Designing a minibinder against a DUF2380 protein

One leucine stands out on our target, a DUF2380 domain-containing protein from Xanthobacteraceae. Its backbone hydrogen-bonds to the second strand of our 63-residue starting minibinder, and it also lies against the binder's helix, which runs across the target's sheet. All the structures and outcomes we discuss come from computation, and none has been measured in an experiment.

The target sequence is MHRSFRNLAGALALGAACLIAAFQPAAAQGIATDMDLRGITSLRVTASPMTVDSLDCSVESAAMVRELRQQLVSEGMKATDSDAALAVVTVLSTRDANTDVCNSTLMLGAYKKASFFDKDVGWIRTGYVVMWQSAVLVSSPSETHSVQVRDGLAKLGDALLGDWRNANRPVNSASSQ

The starting binder is MLKVYIYYPKKPTGKIKRIRITSTGEVTDKEEKVFIKLLKKLVKVLKKLGLMDEDAKYEIEVV

Predicted structure:
Amino acid sequence: MHRSFRNLAGALALGAACLIAAFQPAAAQGIATDMDLRGITSLRVTASPMTVDSLDCSVESAAMVRELRQQLVSEGMKATDSDAALAVVTVLSTRDANTDVCNSTLMLGAYKKASFFDKDVGWIRTGYVVMWQSAVLVSSPSETHSVQVRDGLAKLGDALLGDWRNANRPVNSASSQ
Amino acid sequence: MLKVYIYYPKKPTGKIKRIRITSTGEVTDKEEKVFIKLLKKLVKVLKKLGLMDEDAKYEIEVV
Repeated sequence: MHRSFRNLAGALALGAACLIAAFQPAAAQGIATDMDLRGITSLRVTASPMTVDSLDCSVESAAMVRELRQQLVSEGMKATDSDAALAVVTVLSTRDANTDVCNSTLMLGAYKKASFFDKDVGWIRTGYVVMWQSAVLVSSPSETHSVQVRDGLAKLGDALLGDWRNANRPVNSASSQ
Repeated sequence: MLKVYIYYPKKPTGKIKRIRITSTGEVTDKEEKVFIKLLKKLVKVLKKLGLMDEDAKYEIEVV
């Protein structure tokens, strides 16, 4: 143990050097950052049409759209009515009448309207390009299902926002590692 | 656990996009069958909305 604690500073220096070397090669090799969200400043939040089974499980798209919109704006996105870039909430639910259990598939997708030349057909196409997608499967009794689905959406929104911030990080900040 | 892979072979990105879908807990065999049915319907909704190409492929993996 004699002078081992002073070599702890050497170990910290080795740790720092290892940290720098580890980050530098990983950053240079391109930890595959999804850059599809780079340059996005706003998303118009929309939902797929509701089904009867979704209402039977107390899943209401209007409340979910409002909450997600507030979540995105609170974290730095601008409000918009433009359809140039969309955040689409898609939820499909079913209720088992015998057990009173609801099951929902909840997807959040971010899409950008784009036009591109399609070499296979030889003309310009306009449509939505997927920038980001994630989904959650929710199973719960019907009485708690609305809360569980809304919590699932909030987690999807956090994941979208995390990836959005990462894609829009200034290059100098990323390289400071 | 269910993993879903959606492929976009005709998008200009040149890369196949994959989606991972997770559950909030352990999924029973009965729940698996329900979720697979709902996921197939969800894919149809995405195609109807123009958010997924009609010829896009997907896979569902049970682990």

Each trial mutates the baseline, meaning the best design so far, and mutations carry forward only when they improve on it.

1. Binder Lys17 forms salt bridges with target Asp34 and Asp36 and touches Val130. Binder Thr22 pairs backbones with that leucine, target Leu137, while binder Lys57 has no steady partner. True or false, K17E+T22Q+K57P binds about as well as the start? False; it is predicted to bind far better and becomes the baseline. The pose shifts and the salt bridges go, but the other two contacts persist, and binder Lys10 also reaches target Val130. Those bridges seem dispensable, though no single mutation can take the credit.

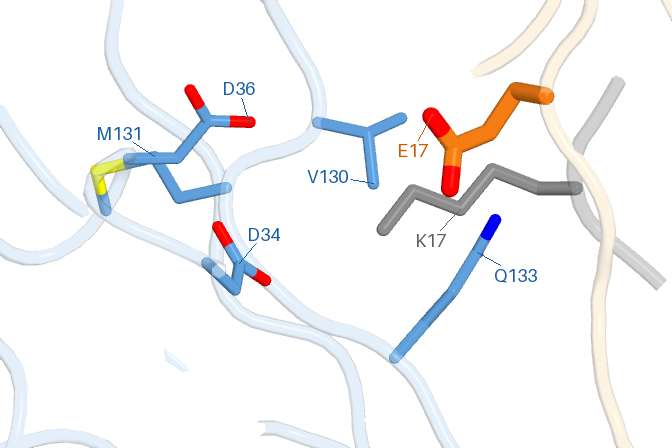
K17E near target Asp34, Asp36 and Val130, with the old side chain gray, the new one orange and target residues blue. In every panel, a dashed line is a polar contact in that particular model; the text counts only contacts that most of the models share.

2. Ile60, in the binder's third strand, shares a backbone hydrogen bond with target Phe5. If you were ordering I60Y, would you expect better or worse binding? Far worse, says the prediction. The variant cannot be placed reliably on the target, so we can only guess that the larger ring disturbs this strand's packing.

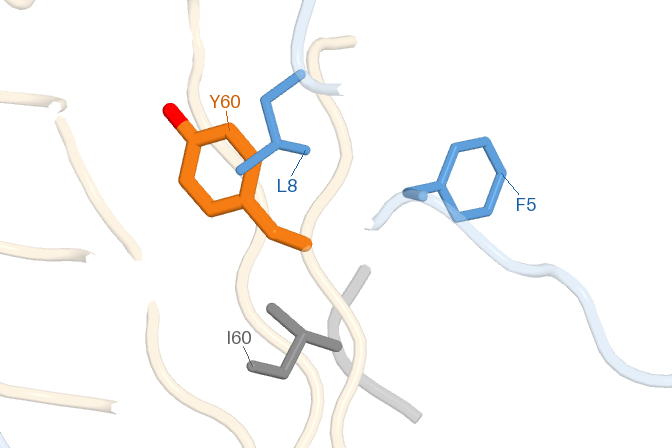
I60Y laid onto the earlier design's pose, beside target Phe5 and Leu8.

3. Binder Val27 sits in a loop without lasting target contact. Does V27L make the binder stickier? No, it is predicted to be much less sticky. The leucine grazes target Leu137 and Ser139, the pose moves, and binder Leu2 loses target Leu137. Perhaps the longer side chain nudges the binder out of position.

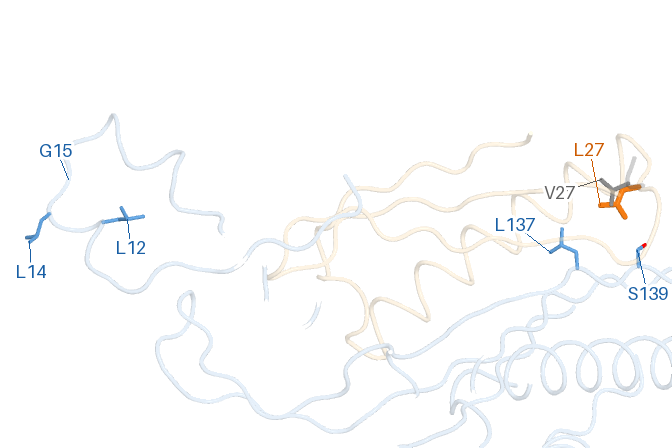
V27L with target Leu12, Leu14, Leu137 and Ser139.

4. Leu38, on the binder's helix, rests against target Leu92, Thr94, Asn103 and Ser104. Does L38E improve complementarity? No, predicted binding worsens sharply, and no dependable pose emerges. A likely reason is the cost of stripping water from a carboxylate where none of these neighbours offers a positive charge.

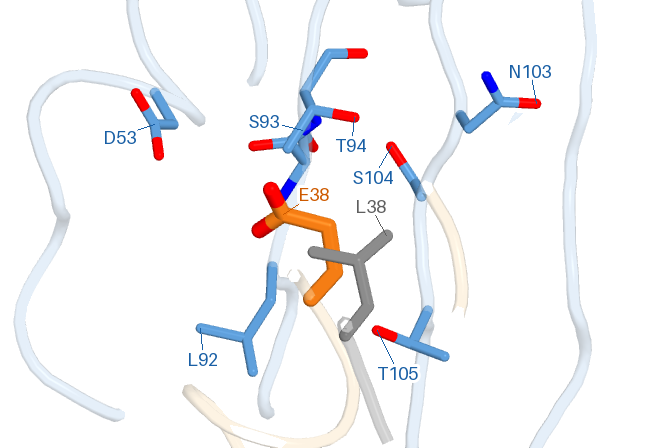
L38E laid onto the earlier design's pose, among target Leu92, Thr94, Asn103 and Thr105.

5. Earlier on the helix, binder Glu31 hydrogen-bonds to target Ser139. Would E31I tighten or loosen the grip? Tighten it, by prediction, so E31I joins the baseline. The isoleucine only brushes target Asn103 and Ser139, and binder Ile21 loses target Val136. These contacts hardly explain the gain, though shedding a charge beside the interface may help.

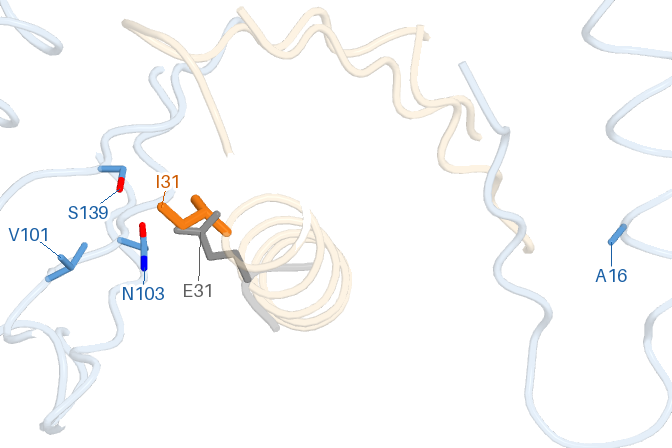
E31I beside target Val101, Asn103 and Ser139.

6. Return to binder Leu38, lying against target Leu92, Thr94 and Asn103 through Thr105. True or false, L38F and the baseline bind about equally? False; computed binding is far worse. The ring reaches target Leu92, Ser93, Thr94 and Thr105, but the pose shifts, parting binder Val45 from target Leu92 and binder Lys11 from target Phe116. Phenylalanine is probably too bulky here, even though it is hydrophobic like leucine.

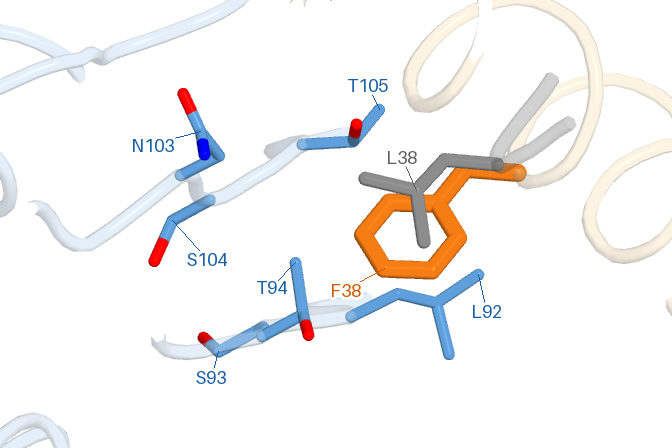
L38F among target Leu92, Ser93, Thr94 and Thr105.

7. Arg18, in the binder's second strand, just grazes target Gln133. Would ordering R18K get you a better or a worse binder? Neither; predicted binding is about the same. The lysine has no steady target contact, and keeping the charge while losing a marginal touch apparently costs little.

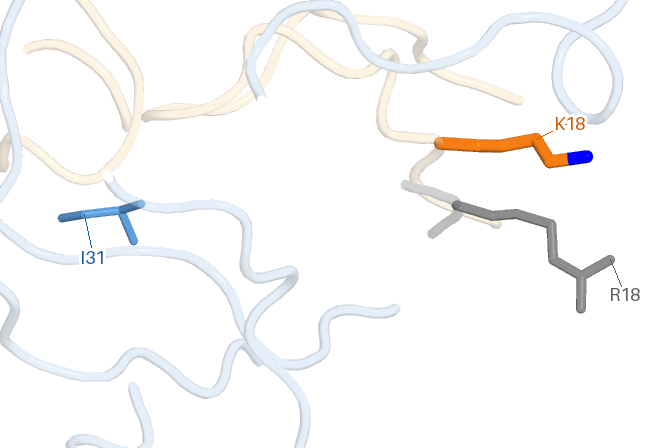
R18K shown with the target's Ile31.

8. Binder Gln22 pairs backbones with target Ala135 and Leu137. On the helix, binder Phe35 lies against target Asn103, Leu137, Val138 and Ser139, while binder Lys47 has no regular partner. Does Q22L+F35I+K47L make the binder stickier? No, it is predicted to be far less sticky, and its position on the target becomes uncertain. Losing the broad aromatic ring could matter, but this trial cannot separate the mutations.

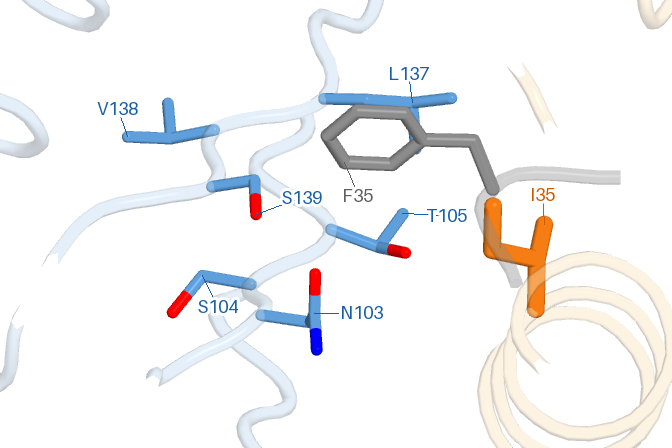
F35I with target Asn103, Leu137, Val138 and Ser139.

9. Lys30, on the binder's helix, forms a salt bridge with target Asp96. Does K30I improve the fit? No, computed binding is essentially unchanged. The isoleucine finds no steady partner, which suggests that the bridge contributes little, as often happens when water competes for both charges.

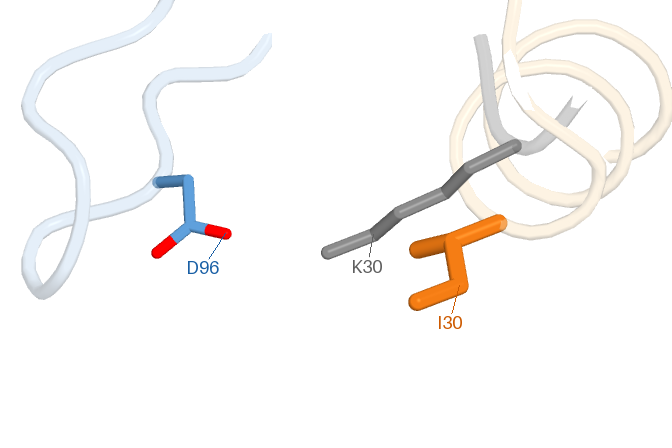
K30I beside target Asp96.

10. Pro9, in the binder's first strand, makes no sustained target contact. Would P9F tighten or loosen the grip? Loosen it greatly, according to the prediction. No trustworthy pose remains, and contacts offer no explanation. Proline restricts the backbone, so it may help shape the binder itself.

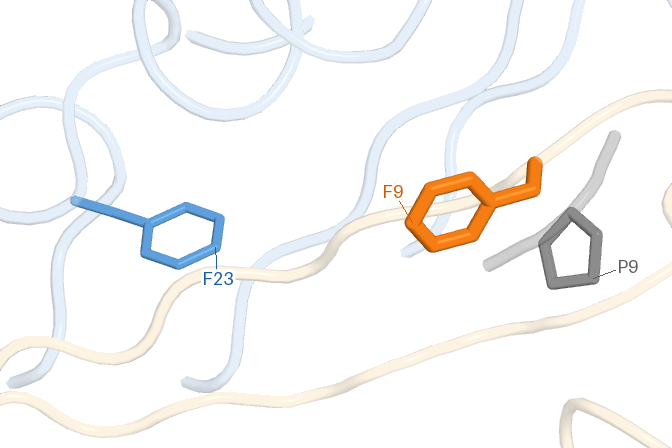
P9F shown with target Phe23.

11. Binder Pro12, in a loop, touches target Phe116. In the second strand, binder Ile21 packs against target Ala135 and Leu137, and binder Gln22 bonds to their backbones. True or false, P12V+I21V+Q22T binds about as well as the baseline? True, as predicted, so the baseline stays. Those contacts survive, binder Val12 adds target Val129, binder Val21 adds target Val136, and the helix picks up target Thr105 and Met50. Extra contacts evidently need not strengthen predicted binding.

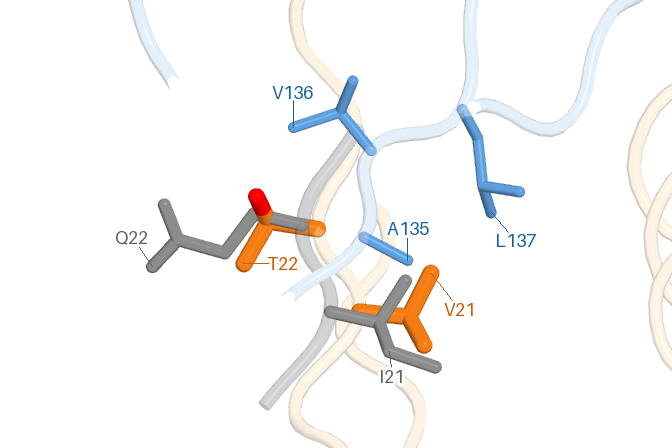
I21V+Q22T along target Ala135, Val136 and Leu137.

12. Binder Arg18 brushes target Gln133, binder Ile19 rests on target Met107 and Gln133, and binder Arg20 bonds through its backbone to target Ser134 and Ala135. Before ordering R18Y+I19M+R20M, would you bet on better or worse binding? Worse; predicted binding drops. Binder Tyr18 has no steady partner, while Met19 keeps the old contacts and adds target Ser134. Binder Met20 merely skims target Ala135, so weakened strand pairing is a plausible cause, whichever mutation brings it about.

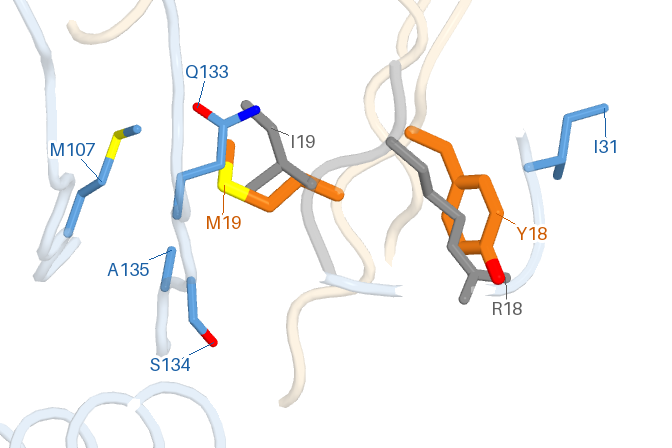
R18Y+I19M with the target's Ile31, Met107, Gln133 and Ser134.

13. Binder Gln22, you recall, holds target Ala135 and Leu137 through backbone hydrogen bonds. Does Q22L alone make the binder stickier? No, much less sticky in the prediction. The leucine keeps the bond to target Ala135 and packs against Val136 and Leu156, but loses the bond to Leu137. The pose shifts, and binder Lys11 and Pro12 leave target Phe116. The new packing may pull the strand out of line, and this mutation could account for the loss in trial 8.

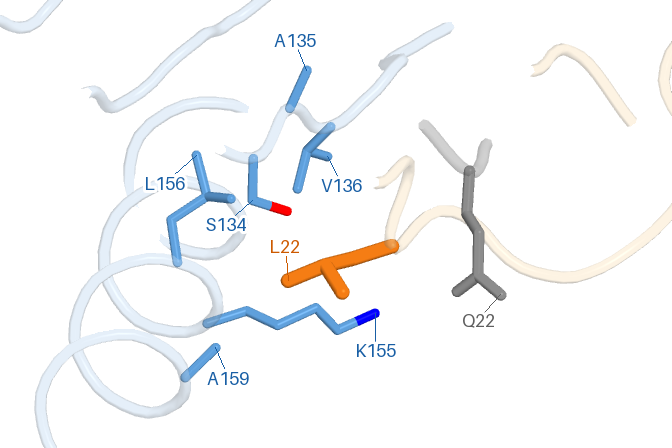
Q22L among target Ala135, Val136 and Leu156.

14. Binder Glu17 touches target Val130 and hydrogen-bonds to Gln133. On the helix, binder Lys40 has no steady partner and binder Val45 meets target Leu92. Does E17Q+K40N+V45W improve complementarity? No, modelled binding is far worse. Binder Gln17 and Asn40 make no lasting contact, and Trp45 lies against target Pro49 instead. Either the lost strand contacts or the bulky tryptophan might be responsible, and asparagine can also weaken a helix.

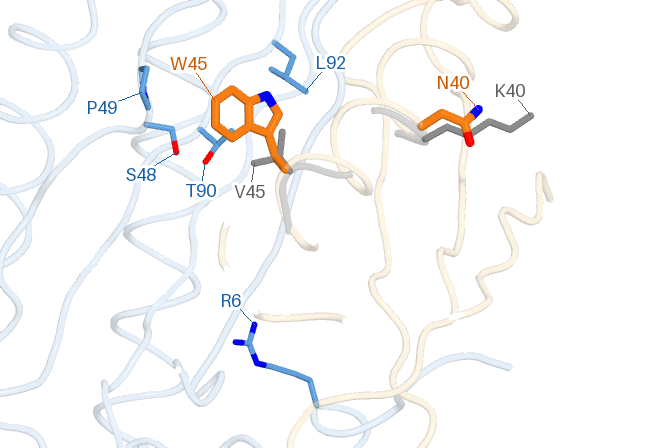
K40N+V45W with target Ser48, Pro49 and Leu92.

15. Back in the loop, binder Pro12 leans on target Phe116. Would P12A tighten or loosen the grip? It is predicted to tighten it, and P12A enters the baseline. Alanine still meets target Phe116, while the pose adjusts and binder Thr13 reaches target Val129. A small residue without proline's ring may let the loop settle. Valine brings no net gain in trial 11, although other mutations accompany it there.

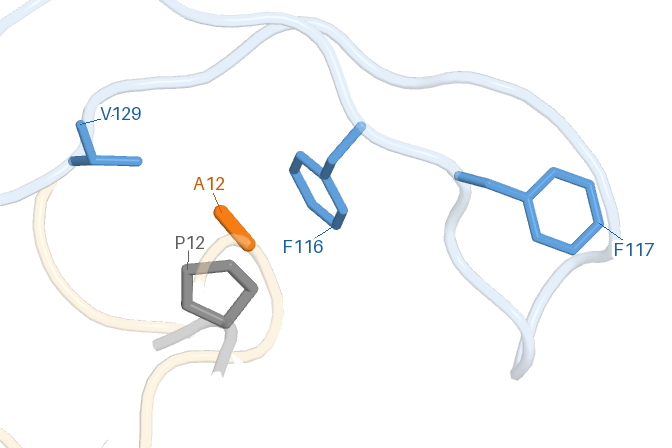
P12A beside target Phe116, Phe117 and Val129.

16. Binder Leu51, in the loop after the helix, nestles among target Val88, Tyr111 and Tyr128. True or false, L51V and the baseline bind about equally? False; the variant is predicted to bind worse. Valine touches target Tyr111 and Val130 in a shifted pose, and binder Lys10, Lys11 and Thr13 lose their links to target Tyr128, Asp120 and Val129. The shorter side chain probably cannot span this hydrophobic patch.

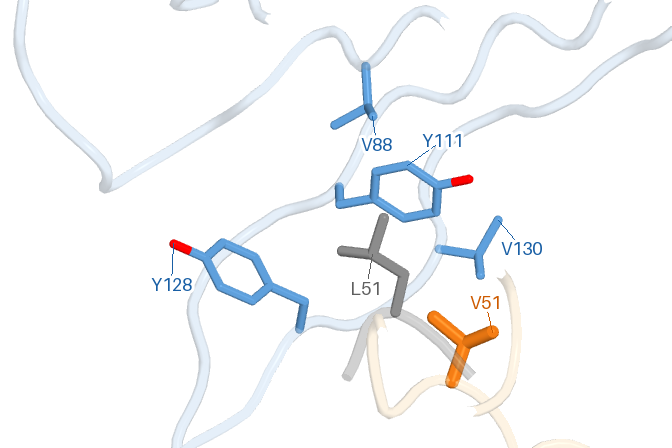
L51V among target Val88, Tyr111, Tyr128 and Val130.

17. Binder Phe35 covers target Asn103 and Leu137 through Ser139, binder Leu38 meets target Leu92, Thr94, Asn103 and Ser104, and binder Glu61 has no steady partner. If you ordered F35Y+L38Q+E61K, should you expect better or worse binding? Neither; the prediction is about the same. Binder Tyr35 still packs against target Asn103 and Leu137, and hydrogen-bonds to Val138 and Ser139. Binder Gln38 hydrogen-bonds to target Thr94 and Thr105 and the nearby backbone, while binder Lys61 stays unengaged. These bonds may repay the cost of burying polar groups, and glutamine avoids both glutamate's charge and phenylalanine's bulk.

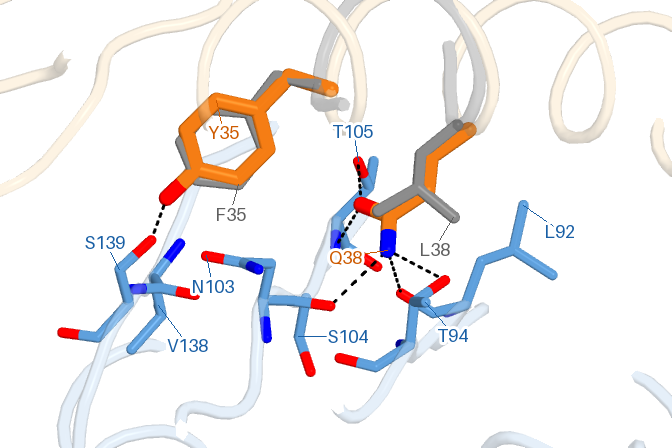
F35Y+L38Q with target Thr94, Asn103, Thr105 and Ser139.

18. Lys10, in the binder's first strand, hydrogen-bonds to the backbone of target Tyr128. Does K10Q make the binder stickier? No, it is computed to be about equally sticky. Glutamine keeps that bond, and a shift in pose lets binder Asp53 form a salt bridge with target Arg125. The positive charge at this binder position appears unnecessary.

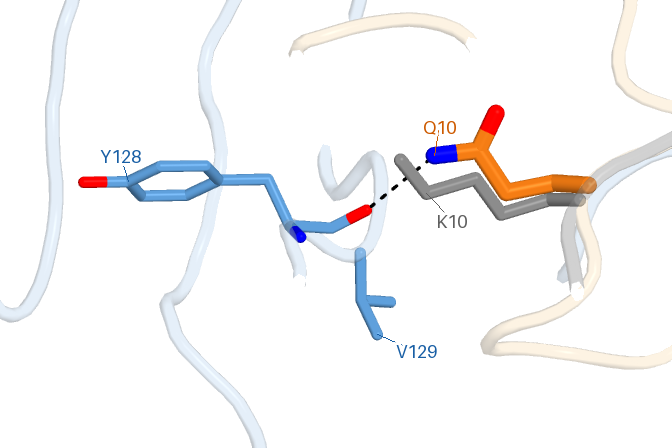
K10Q beside target Tyr128 and Val129.

19. Ile16, in the binder's second strand, has no consistent target contact. Does I16V improve the fit? No, predicted binding stays about level. The valine touches the target's Ile31, but trimming one carbon at this seemingly peripheral position makes little difference.

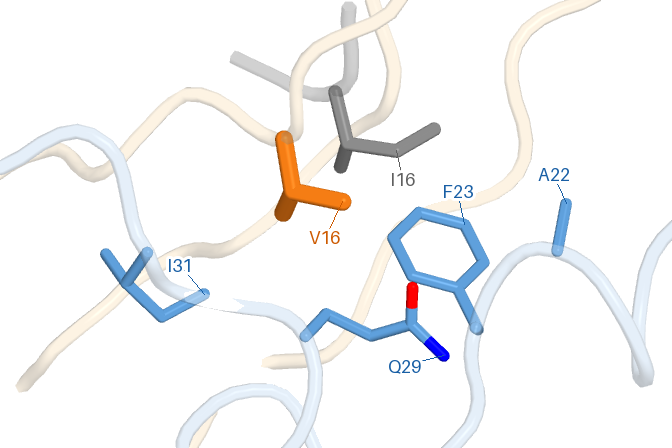
I16V with the target's Phe23, Gln29 and Ile31.

The best design overall is the baseline from trial 15, which carries P12A+K17E+T22Q+E31I+K57P. Its interface is modelled with confidence, and it is predicted to bind far better than the start.

Its sequence is MLKVYIYYPKKATGKIERIRIQSTGEVTDKIEKVFIKLLKKLVKVLKKLGLMDEDAPYEIEVV

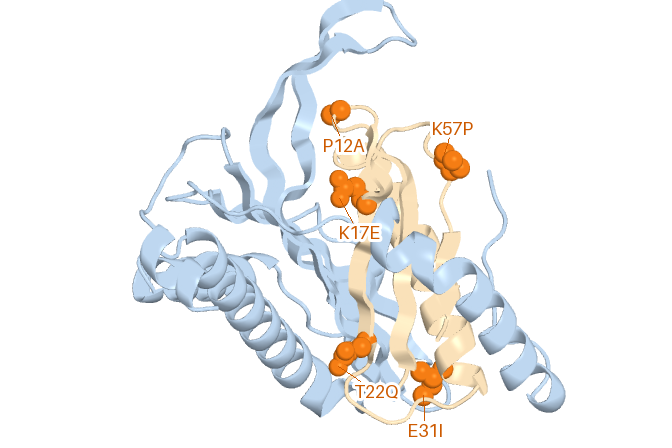
The whole final complex, with the target pale blue, the binder pale orange and side chains that differ from the start as orange spheres.

So what does this target want from a binder? The predictions favor backbone pairing, with binder Arg20, Gln22 and Thr24 bonding along target Ser134, Ala135 and Leu137, and hydrophobic binder Ile19 and Ile21 packing alongside. Binder position 22 suits polar glutamine or threonine. Across the target's sheet, the favored helix has an aromatic ring at binder position 35 and a medium-sized, uncharged side chain at 38, either phenylalanine with leucine or tyrosine with glutamine. Isoleucine is preferred to glutamate at binder position 31.

In the binder's loops, the predictions favor a small alanine at 12 against target Phe116 and a leucine at 51 to reach target Val88, Tyr111 and Tyr128. Binder Glu17 is worth retaining, though its own contribution is never isolated. On the binder, they argue against negative charge or a bulky ring at 38, leucine at 22 or 27, a shorter side chain at 51, and aromatic replacements for Pro9 or Ile60.